The target is a DUF7683 domain-containing protein from Flavobacteriaceae.

Target sequence: MKIIRMFDVFCKNSNQLVDEIVIPNLDVEVVKKLIDLKKGDINLYYQYEVKGKLKEHFENIGYNFQTDNFDYFLSCYQDN

Starting antibody Fv, with heavy (HC) and light (LC) chains each numbered sequentially: VH: QVQLQESGPGLVAPSQSLSITCTVSGFSLTSSAVNWVRQPPGKGLEWLGMIRIGGGTTYNSALKSRLSISKDNSKSQVFLKMNSLHTDDTARYYCARQYFFGMDYWGQGTTLTVSS VL: DIVLTQSPASLSASVGETVTITCRASGNVGKQLAWYQQKQGKSPQLLVYYTDNLMDGVPSRFSGSGSGTQYSLKINSLQPEDFGSYYCQHEFFGRHTFGGGTKLEIK

Here is the predicted structure of the unmutated complex.
């Protein structure tokens, strides 16, 4: 079982999924403390908008977000 | 103008395999994900799978062992394969473009009948 | 996986009435819920995304609402063109799920 963690990137004008930015080493327990965690999301499998503390965390790691033009969501799926 | 169009065999015998092609225009498969959805006659919608812009795939967990989705970006085509067909697989098959966490543009669908 | 339960399964109403269709999720879907209309013999059409955002061209008599596990689609002042089937939908863990549908018939 391989979990792919990434940012889903949606263009604000079209809401199309225009990019995926793979996050190779997500620290799940750190991220859970930075978001309003959905009830029962033990493994962080739900999607969360990249904003506030979560955005600052990833910016401090070196990610860049163009939020004037895009919406970013922390997402995941199971690789087949 | 955004369009998706499905084409498939129409009639297939049980235990055979299905291949359906979704041809898209008005957008690029390198910047949009595509979903497959089916609808048995008189019944509801059932999501089958999705292919993402980078080629990653997810499938309906109940059908995963029988499904394969692939694409050719240069031909603007997405392919659905389903093995070991049953009469229960009789349905209209749609491809649809991802829009946020939903699907905005749908093809007209193509009907598959699985019968002896 | 998240299970979406729609109610009612079918509904009859007159032109001019207001109706509400509900979608209950087996887990918190965080407002990531969409609504589709499907008219007889046609492809589904996205009406609402992310709980309450109407697609362009959708009449304002449609509205979505909800949070957590409970979501609704409300149609004010029903018109003859509103009859058909309605589906809710959610994405979780890279997989989409549809509700079982609600068939809206005009009396």
């Amino acid at each position: 079982m391989k979990i792919i963690r990434m940012f889903d990137v949606f263009c604000k004008n079209s809401n199309q999924l225009v990019d995926e930015i793979v996050i190779p080493n997500l620290d799940v327990e750190v991220v859970k403390k930075l978001i309003d965690l959905k009830k029962g999301d033990i493994n962080l499998y739900y999607q969360y908008e990249v904003k506030g503390k979560l955005k600052e965390h990833f910016e401090n790691i070196g990610y860049n977000f163009q939020t004037d033009n895009f919406d970013y969501f922390l997402s995941c799926y199971q690789d087949n | 103008q955004v369009q998706l169009q499905e084409s498939g065999p129409g009639l297939v015998a049980p235990s055979q395999s299905l291949s359906i092609t979704c041809t898209v225009s008005g957008f690029s498969l390198t910047s949009s994900a595509v979903n497959w959805v089916r609808q048995p006659p008189g019944k509801g919608l059932e999501w089958l799978g999705m292919i993402r812009i980078g080629g990653g795939t997810t499938y309906n967990s109940a059908l995963k062992s029988r499904l394969s989705i692939s694409k050719d970006n240069s031909k603007s085509q997405v392919f659905l394969k389903m093995n070991s067909l049953h009469t229960d697989d009789t349905a209209r098959y749609y491809c649809a473009r991802q829009y946020f966490f939903g699907m905005d543009y749908w093809g007209q669908g193509t009907t598959l009948t699985v019968s002896s | 996986d998240i299970v979406l339960t729609q109610s009612p399964a079918s509904l009859s109403a007159s032109v001019g009435e207001t109706v509400t269709i509900t979608c209950r999720a087996s887990g918190n879907v965080g407002k990531q819920l969409a609504w589709y209309q499907q008219k007889q013999g046609k492809s589904p059409q996205l009406l609402v995304y992310y709980t309450d955002n109407l697609m362009d061209g959708v009449p304002s008599r449609f509205s979505g609402s909800g949070s957590g596990t409970q979501y609704s689609l409300k149609i004010n002042s029903l018109q003859p063109e509103d009859f058909g089937s309605y589906y809710c939908q959610h994405e979780f863990f890279g997989r989409h799920t549809f509700g079982g549908g609600t068939k809206l018939e005009i009396k």

All structures and changes in binding described here are computed predictions, not measurements.

If you try HC S32A with LC E91S/F93M, what should you expect? A decline in predicted binding. In CDR-H1, alanine lacks the hydroxyl that lets S32 hydrogen-bond to target Q16. In CDR-L3, S91 gives up a faint contact with target Q47, and M93 keeps most of the phenylalanine's packing but misses target I3. The three effects can't be separated here, and the starting design remains the parent sequence.

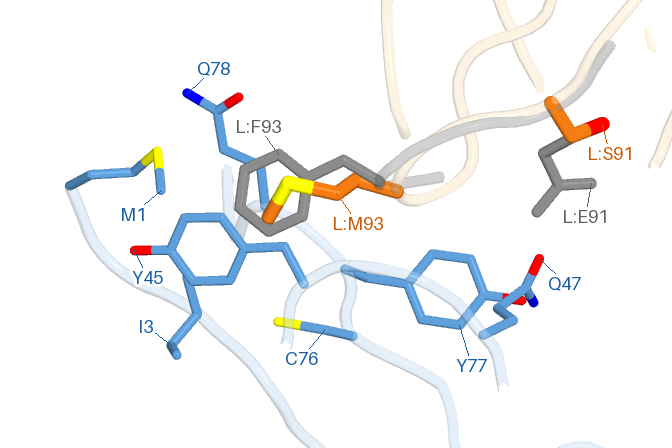
LC E91S/F93M near target I3, Y45, Q47 and Y77, with old side chains in gray, new ones in orange and target residues in blue. Only one of the repeated predictions is pictured each time, with dashes for its possible hydrogen bonds; the text follows the consensus of the predictions, so the two can differ.

Does HC F101H raise binding? No, it is predicted to lower it. This CDR-H3 phenylalanine lies against target F10, Q47 and F73. Histidine still meets both rings and adds a hydrogen bond to Q47, but that apparently doesn't make up for putting a smaller, more polar ring on an aromatic patch.

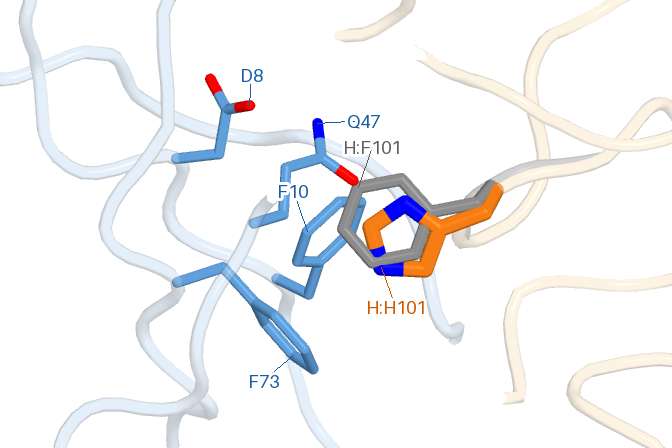
HC F101H beside target F10, Q47 and F73.

What does HC I53V/T58N/Y99Q do to the interaction? It loosens it sharply in the prediction. In the parent sequence, HC I53 rests on target V18 and D19, HC T58 on target Y77, and HC Y99 on target S14 and N15. The variant has no reliable modelled pose, so we can't see which contacts give way.

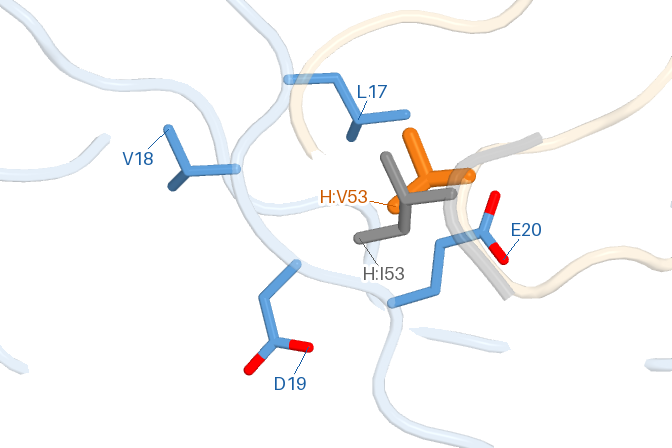
HC I53V with target L17, V18, D19 and E20.

What consequence does HC I53V have alone? Predicted binding becomes stronger, and this is the new parent sequence. The shorter CDR-H2 side chain only grazes target L17, V18 and D19, and neighboring HC R52 loses its salt bridge to target D8, so the contacts don't explain the gain. The result does point to T58N, Y99Q or both as the trouble in the previous round.

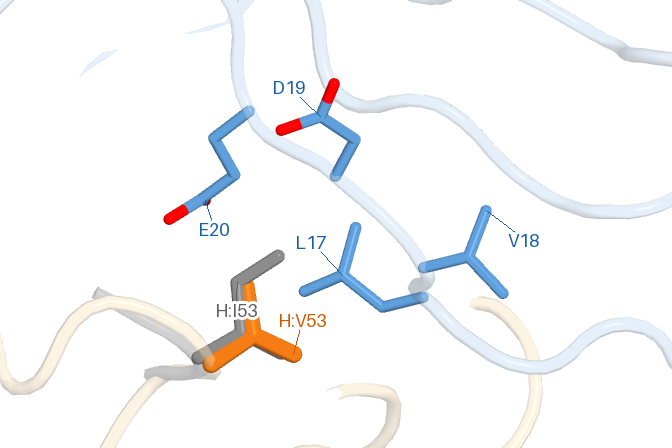
HC I53V next to target L17 through E20.

Consider HC Y59A/F101V. Does it raise, lower or preserve binding? It lowers predicted binding a great deal, leaving no dependable pose. HC Y59 in CDR-H2 has no lasting contact with the target, while F101 covers target F10 and F73. Valine may be too short for that job, though removing the tyrosine could also unsettle the antibody itself.

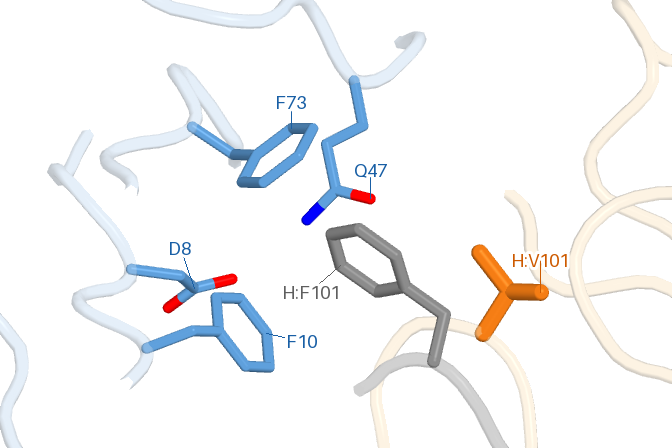
HC F101V near target F10, Q47 and F73.

After HC S31N/Y59H/F101I, does binding go down? Yes, steeply, according to the prediction, and again the pose is uncertain. HC S31 only skims target Q16 to V18, so the clearest thing removed is the ring at HC 101. Isoleucine is hydrophobic but branched rather than flat, which may matter, but the other two substitutions could share the blame.

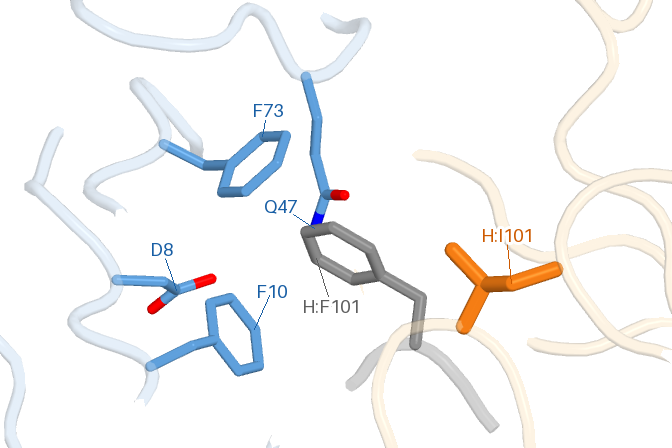
HC F101I facing target F10, Q47 and F73.

What would you anticipate from HC Y59F/F100I? A large predicted decline. HC F59 picks up target N80, and I100 in CDR-H3 keeps both the backbone hydrogen bond to target N15 and the packing on target F10 and F73. Next door, however, HC F101 loses touch with F10. The two phenylalanines may work as a pair, although this round doesn't isolate F100I.

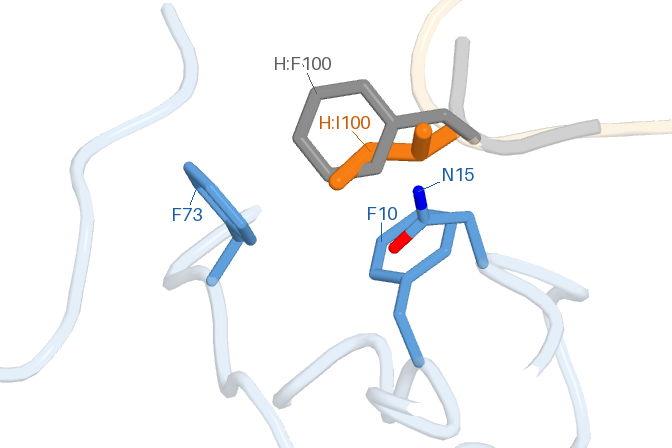
HC F100I among target F10, N15 and F73.

Does HC S31N/A33G raise binding? It doesn't; predicted binding falls a long way. HC N31 skims the same target residues as serine, and G33 loses a slight touch on target L17. CDR-H2 actually gains contacts, so the interface offers little explanation. Glycine might make CDR-H1 too flexible, but S31N has now appeared in two large drops as well.

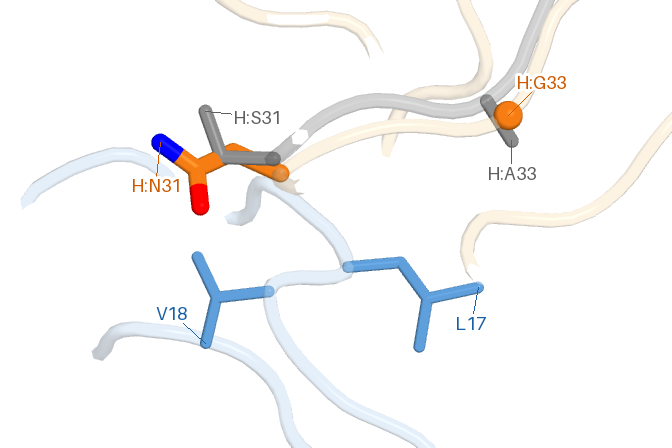
HC S31N/A33G alongside target L17 and V18.

What does HC A33T/F100Y do to the interaction? It is predicted to loosen it considerably. HC T33 brushes target L17 as alanine did, Y100 keeps the phenylalanine's contacts, and HC T58 comes off target Y77. These modest shifts hardly account for the drop. There may be no room for the added hydroxyl at HC 100, or for a branched side chain at HC 33.

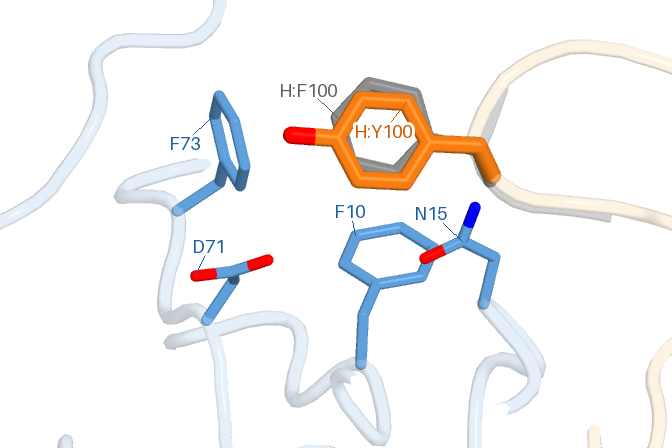
HC F100Y with target F10, N15, D71 and F73.

What follows from HC S31T with LC Q32E? Stronger predicted binding, and both enter the parent sequence. HC T31 touches the target as lightly as serine did. The clearer change is in CDR-L1, where position 32 trades a hydrogen bond to target Q47 for a salt bridge to target K38. That charge pairing is the likelier cause, though neither substitution is tried alone.

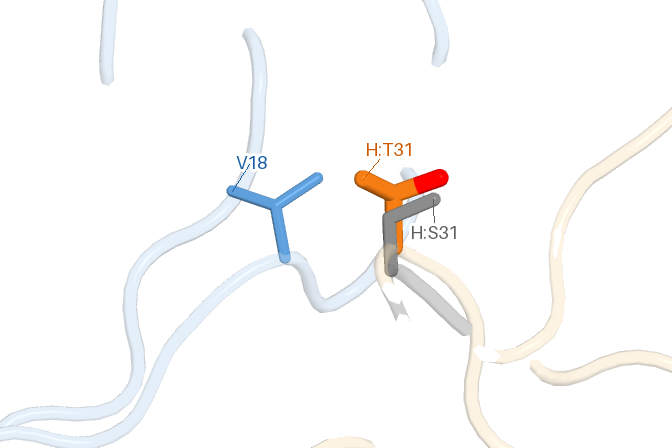
HC S31T beside target V18.

Consider LC M55A/F93M/G94N. Which way does binding move? Far down, in the prediction. LC M93 holds target Y45 and C76 but lets go of I3, Y77 and Q78, while LC N94 packs on Y77 and hydrogen-bonds to the backbone of C76. Position 55 in CDR-L2 has no stable target contact with either side chain, so any cost of M55A is probably indirect.

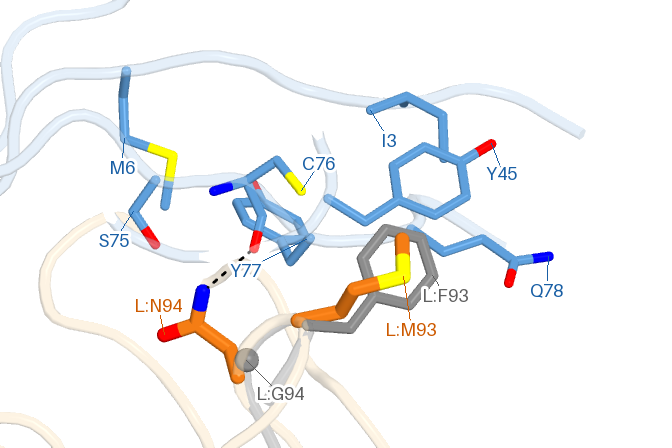
LC F93M/G94N near target I3, Y45 and S75 through Q78.

With HC G54K and LC F93M/G94N, does binding go down? No, it is predicted to stay about level, so the parent sequence stands. Where glycine offered no side chain, HC K54 forms a salt bridge with target D19 and reaches E20. LC N94 hydrogen-bonds to target S75 and the C76 backbone, and M93 again covers less than phenylalanine. The contrast with the previous round suggests that M55A hurts, G54K helps, or both.

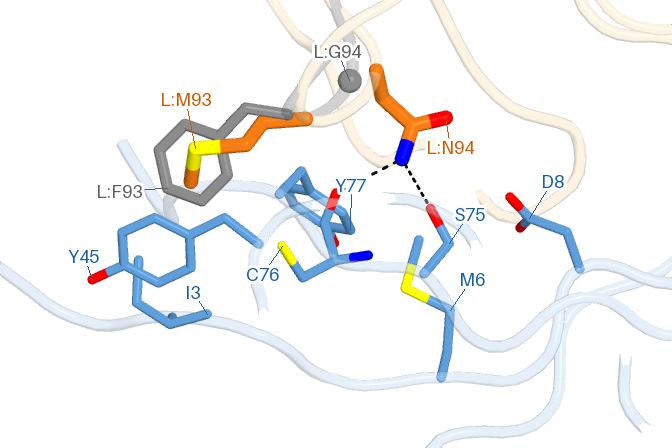
LC F93M/G94N with target Y45, S75, C76 and Y77.

If you combine HC G54K/Q98F with LC G94N, what should you expect? A predicted improvement, and all three are carried forward. HC K54 again pairs with target D19, and LC N94 hydrogen-bonds to target S75 and C76 while packing on Y77. In CDR-H3, Q98 only grazed target Q16 and L17, whereas F98 packs on F10 and L17 and makes a backbone hydrogen bond to Q16. Covering more hydrophobic surface plausibly helps, though this variant also differs from the previous one in keeping LC F93.

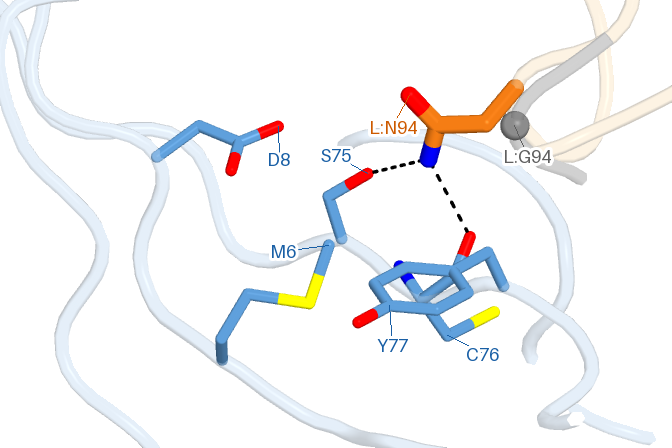
LC G94N next to target S75, C76 and Y77.

Does HC Y99L raise binding? No, predicted binding drops. Leucine still packs against target N15 but loses the tyrosine's hydrogen bond to it, and neighboring HC F98 loses its backbone bond to target Q16. This polar target loop seems to need more than hydrophobic bulk.

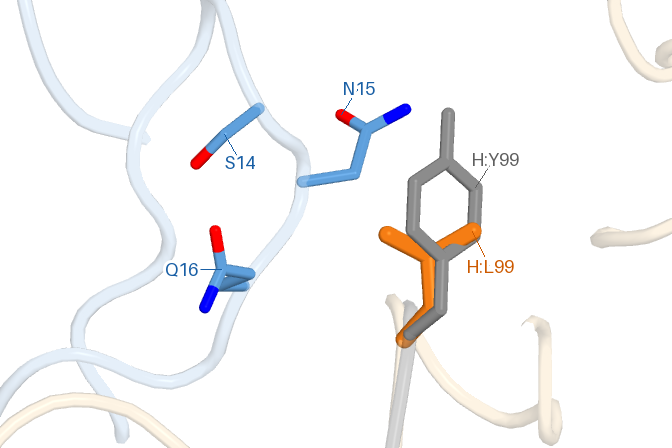
HC Y99L beside target S14, N15 and Q16.

What does LC F93M do to the interaction by itself? Nothing notable; predicted binding holds, and the parent sequence keeps its phenylalanine. Methionine retains target Y45 and C76 while giving up I3, Y77 and Q78, so those outer contacts appear dispensable here. That shifts suspicion in the earlier F93M declines toward the accompanying substitutions.

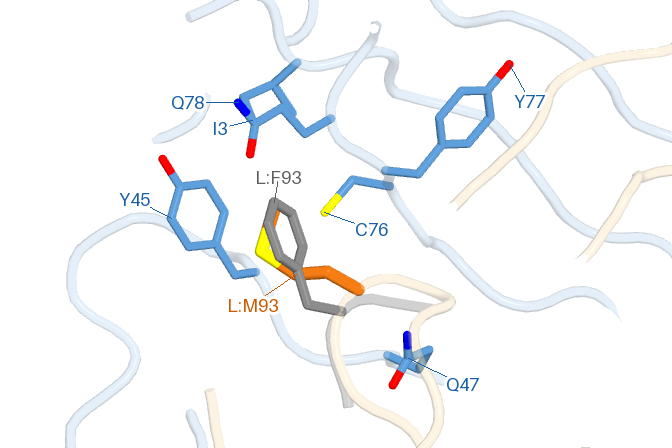
LC F93M among target I3, Y45, C76, Y77 and Q78.

What consequence does HC G56E have? Predicted binding becomes weaker. Glutamate turns a glancing contact with target Y77 into a hydrogen bond, but HC R52 stops packing on Y77 and HC V53 leaves target D19. The side chain may disturb CDR-H2, and it adds negative charge to a loop that faces acidic target residues.

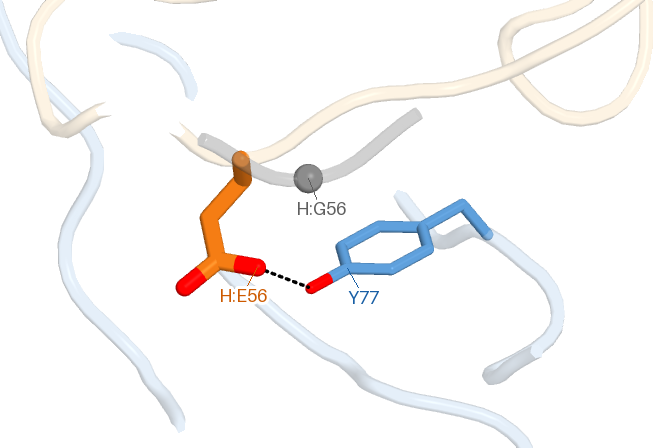
HC G56E beside target Y77.

Consider HC F101R. Does it raise, lower or preserve binding? It lowers it, in the prediction. Arginine reaches target F10 and F73 and adds a hydrogen bond to target Q47, much as histidine did. In both cases, a polar partner for Q47 seems a poor trade for a nonpolar ring against the target's phenylalanines.

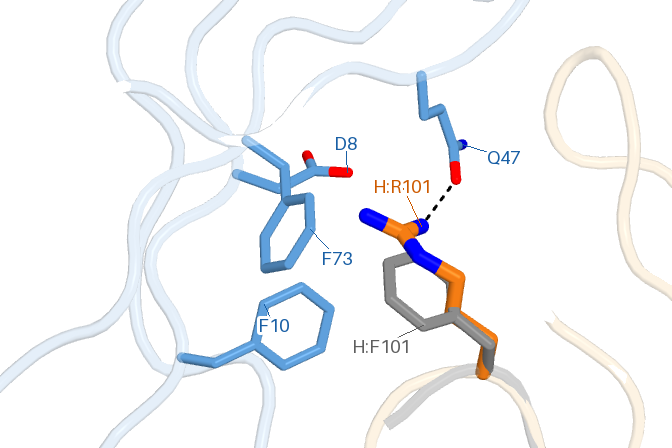
HC F101R near target F10, Q47 and F73.

The best design overall carries HC S31T/I53V/G54K/Q98F and LC Q32E/G94N. Its modelled interface is well defined, and it is predicted to bind far better than the starting design.

Final sequence: VH: QVQLQESGPGLVAPSQSLSITCTVSGFSLTTSAVNWVRQPPGKGLEWLGMIRVKGGTTYNSALKSRLSISKDNSKSQVFLKMNSLHTDDTARYYCARFYFFGMDYWGQGTTLTVSS VL: DIVLTQSPASLSASVGETVTITCRASGNVGKELAWYQQKQGKSPQLLVYYTDNLMDGVPSRFSGSGSGTQYSLKINSLQPEDFGSYYCQHEFFNRHTFGGGTKLEIK

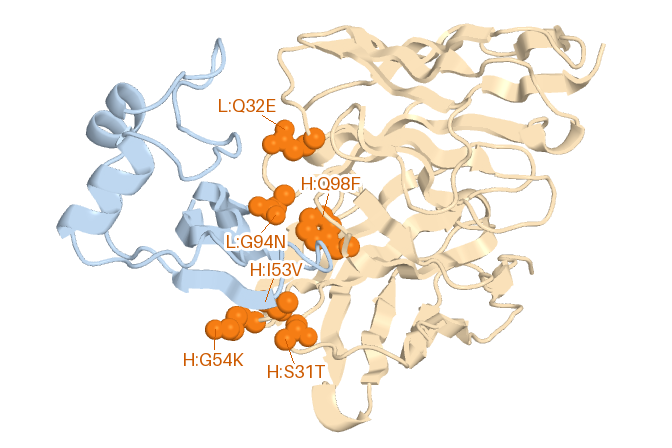
The whole final complex, with the target in pale blue, the binder in pale orange and the side chains that differ from the start as orange spheres.

For this target, the predictions favor phenylalanines at HC 98, 100 and 101 over target F10, L17 and F73, with the evidence clearest at 101. Around them, they favor hydrogen bonds from HC S32, R97 and Y99 to target N15 and Q16. Charges should be complementary: HC R52 and K54 for target D8, D19 and E20, and LC E32 for target K38. Valine suits HC 53 better than isoleucine. Along target Y45 to Y46 and S75 to Q78, the favored design uses LC F92, a hydrophobic residue at LC 93 (phenylalanine or methionine) and a hydrogen-bonding asparagine at LC 94.

The predictions argue against polar or charged residues at HC 101, leucine at HC 99 and glutamate at HC 56, and they show that an extra hydrogen bond is no guarantee of a gain. Substitutions at HC 33, 59 and 100 and at LC 55 also call for caution, since each appears only in combinations with much weaker predicted binding.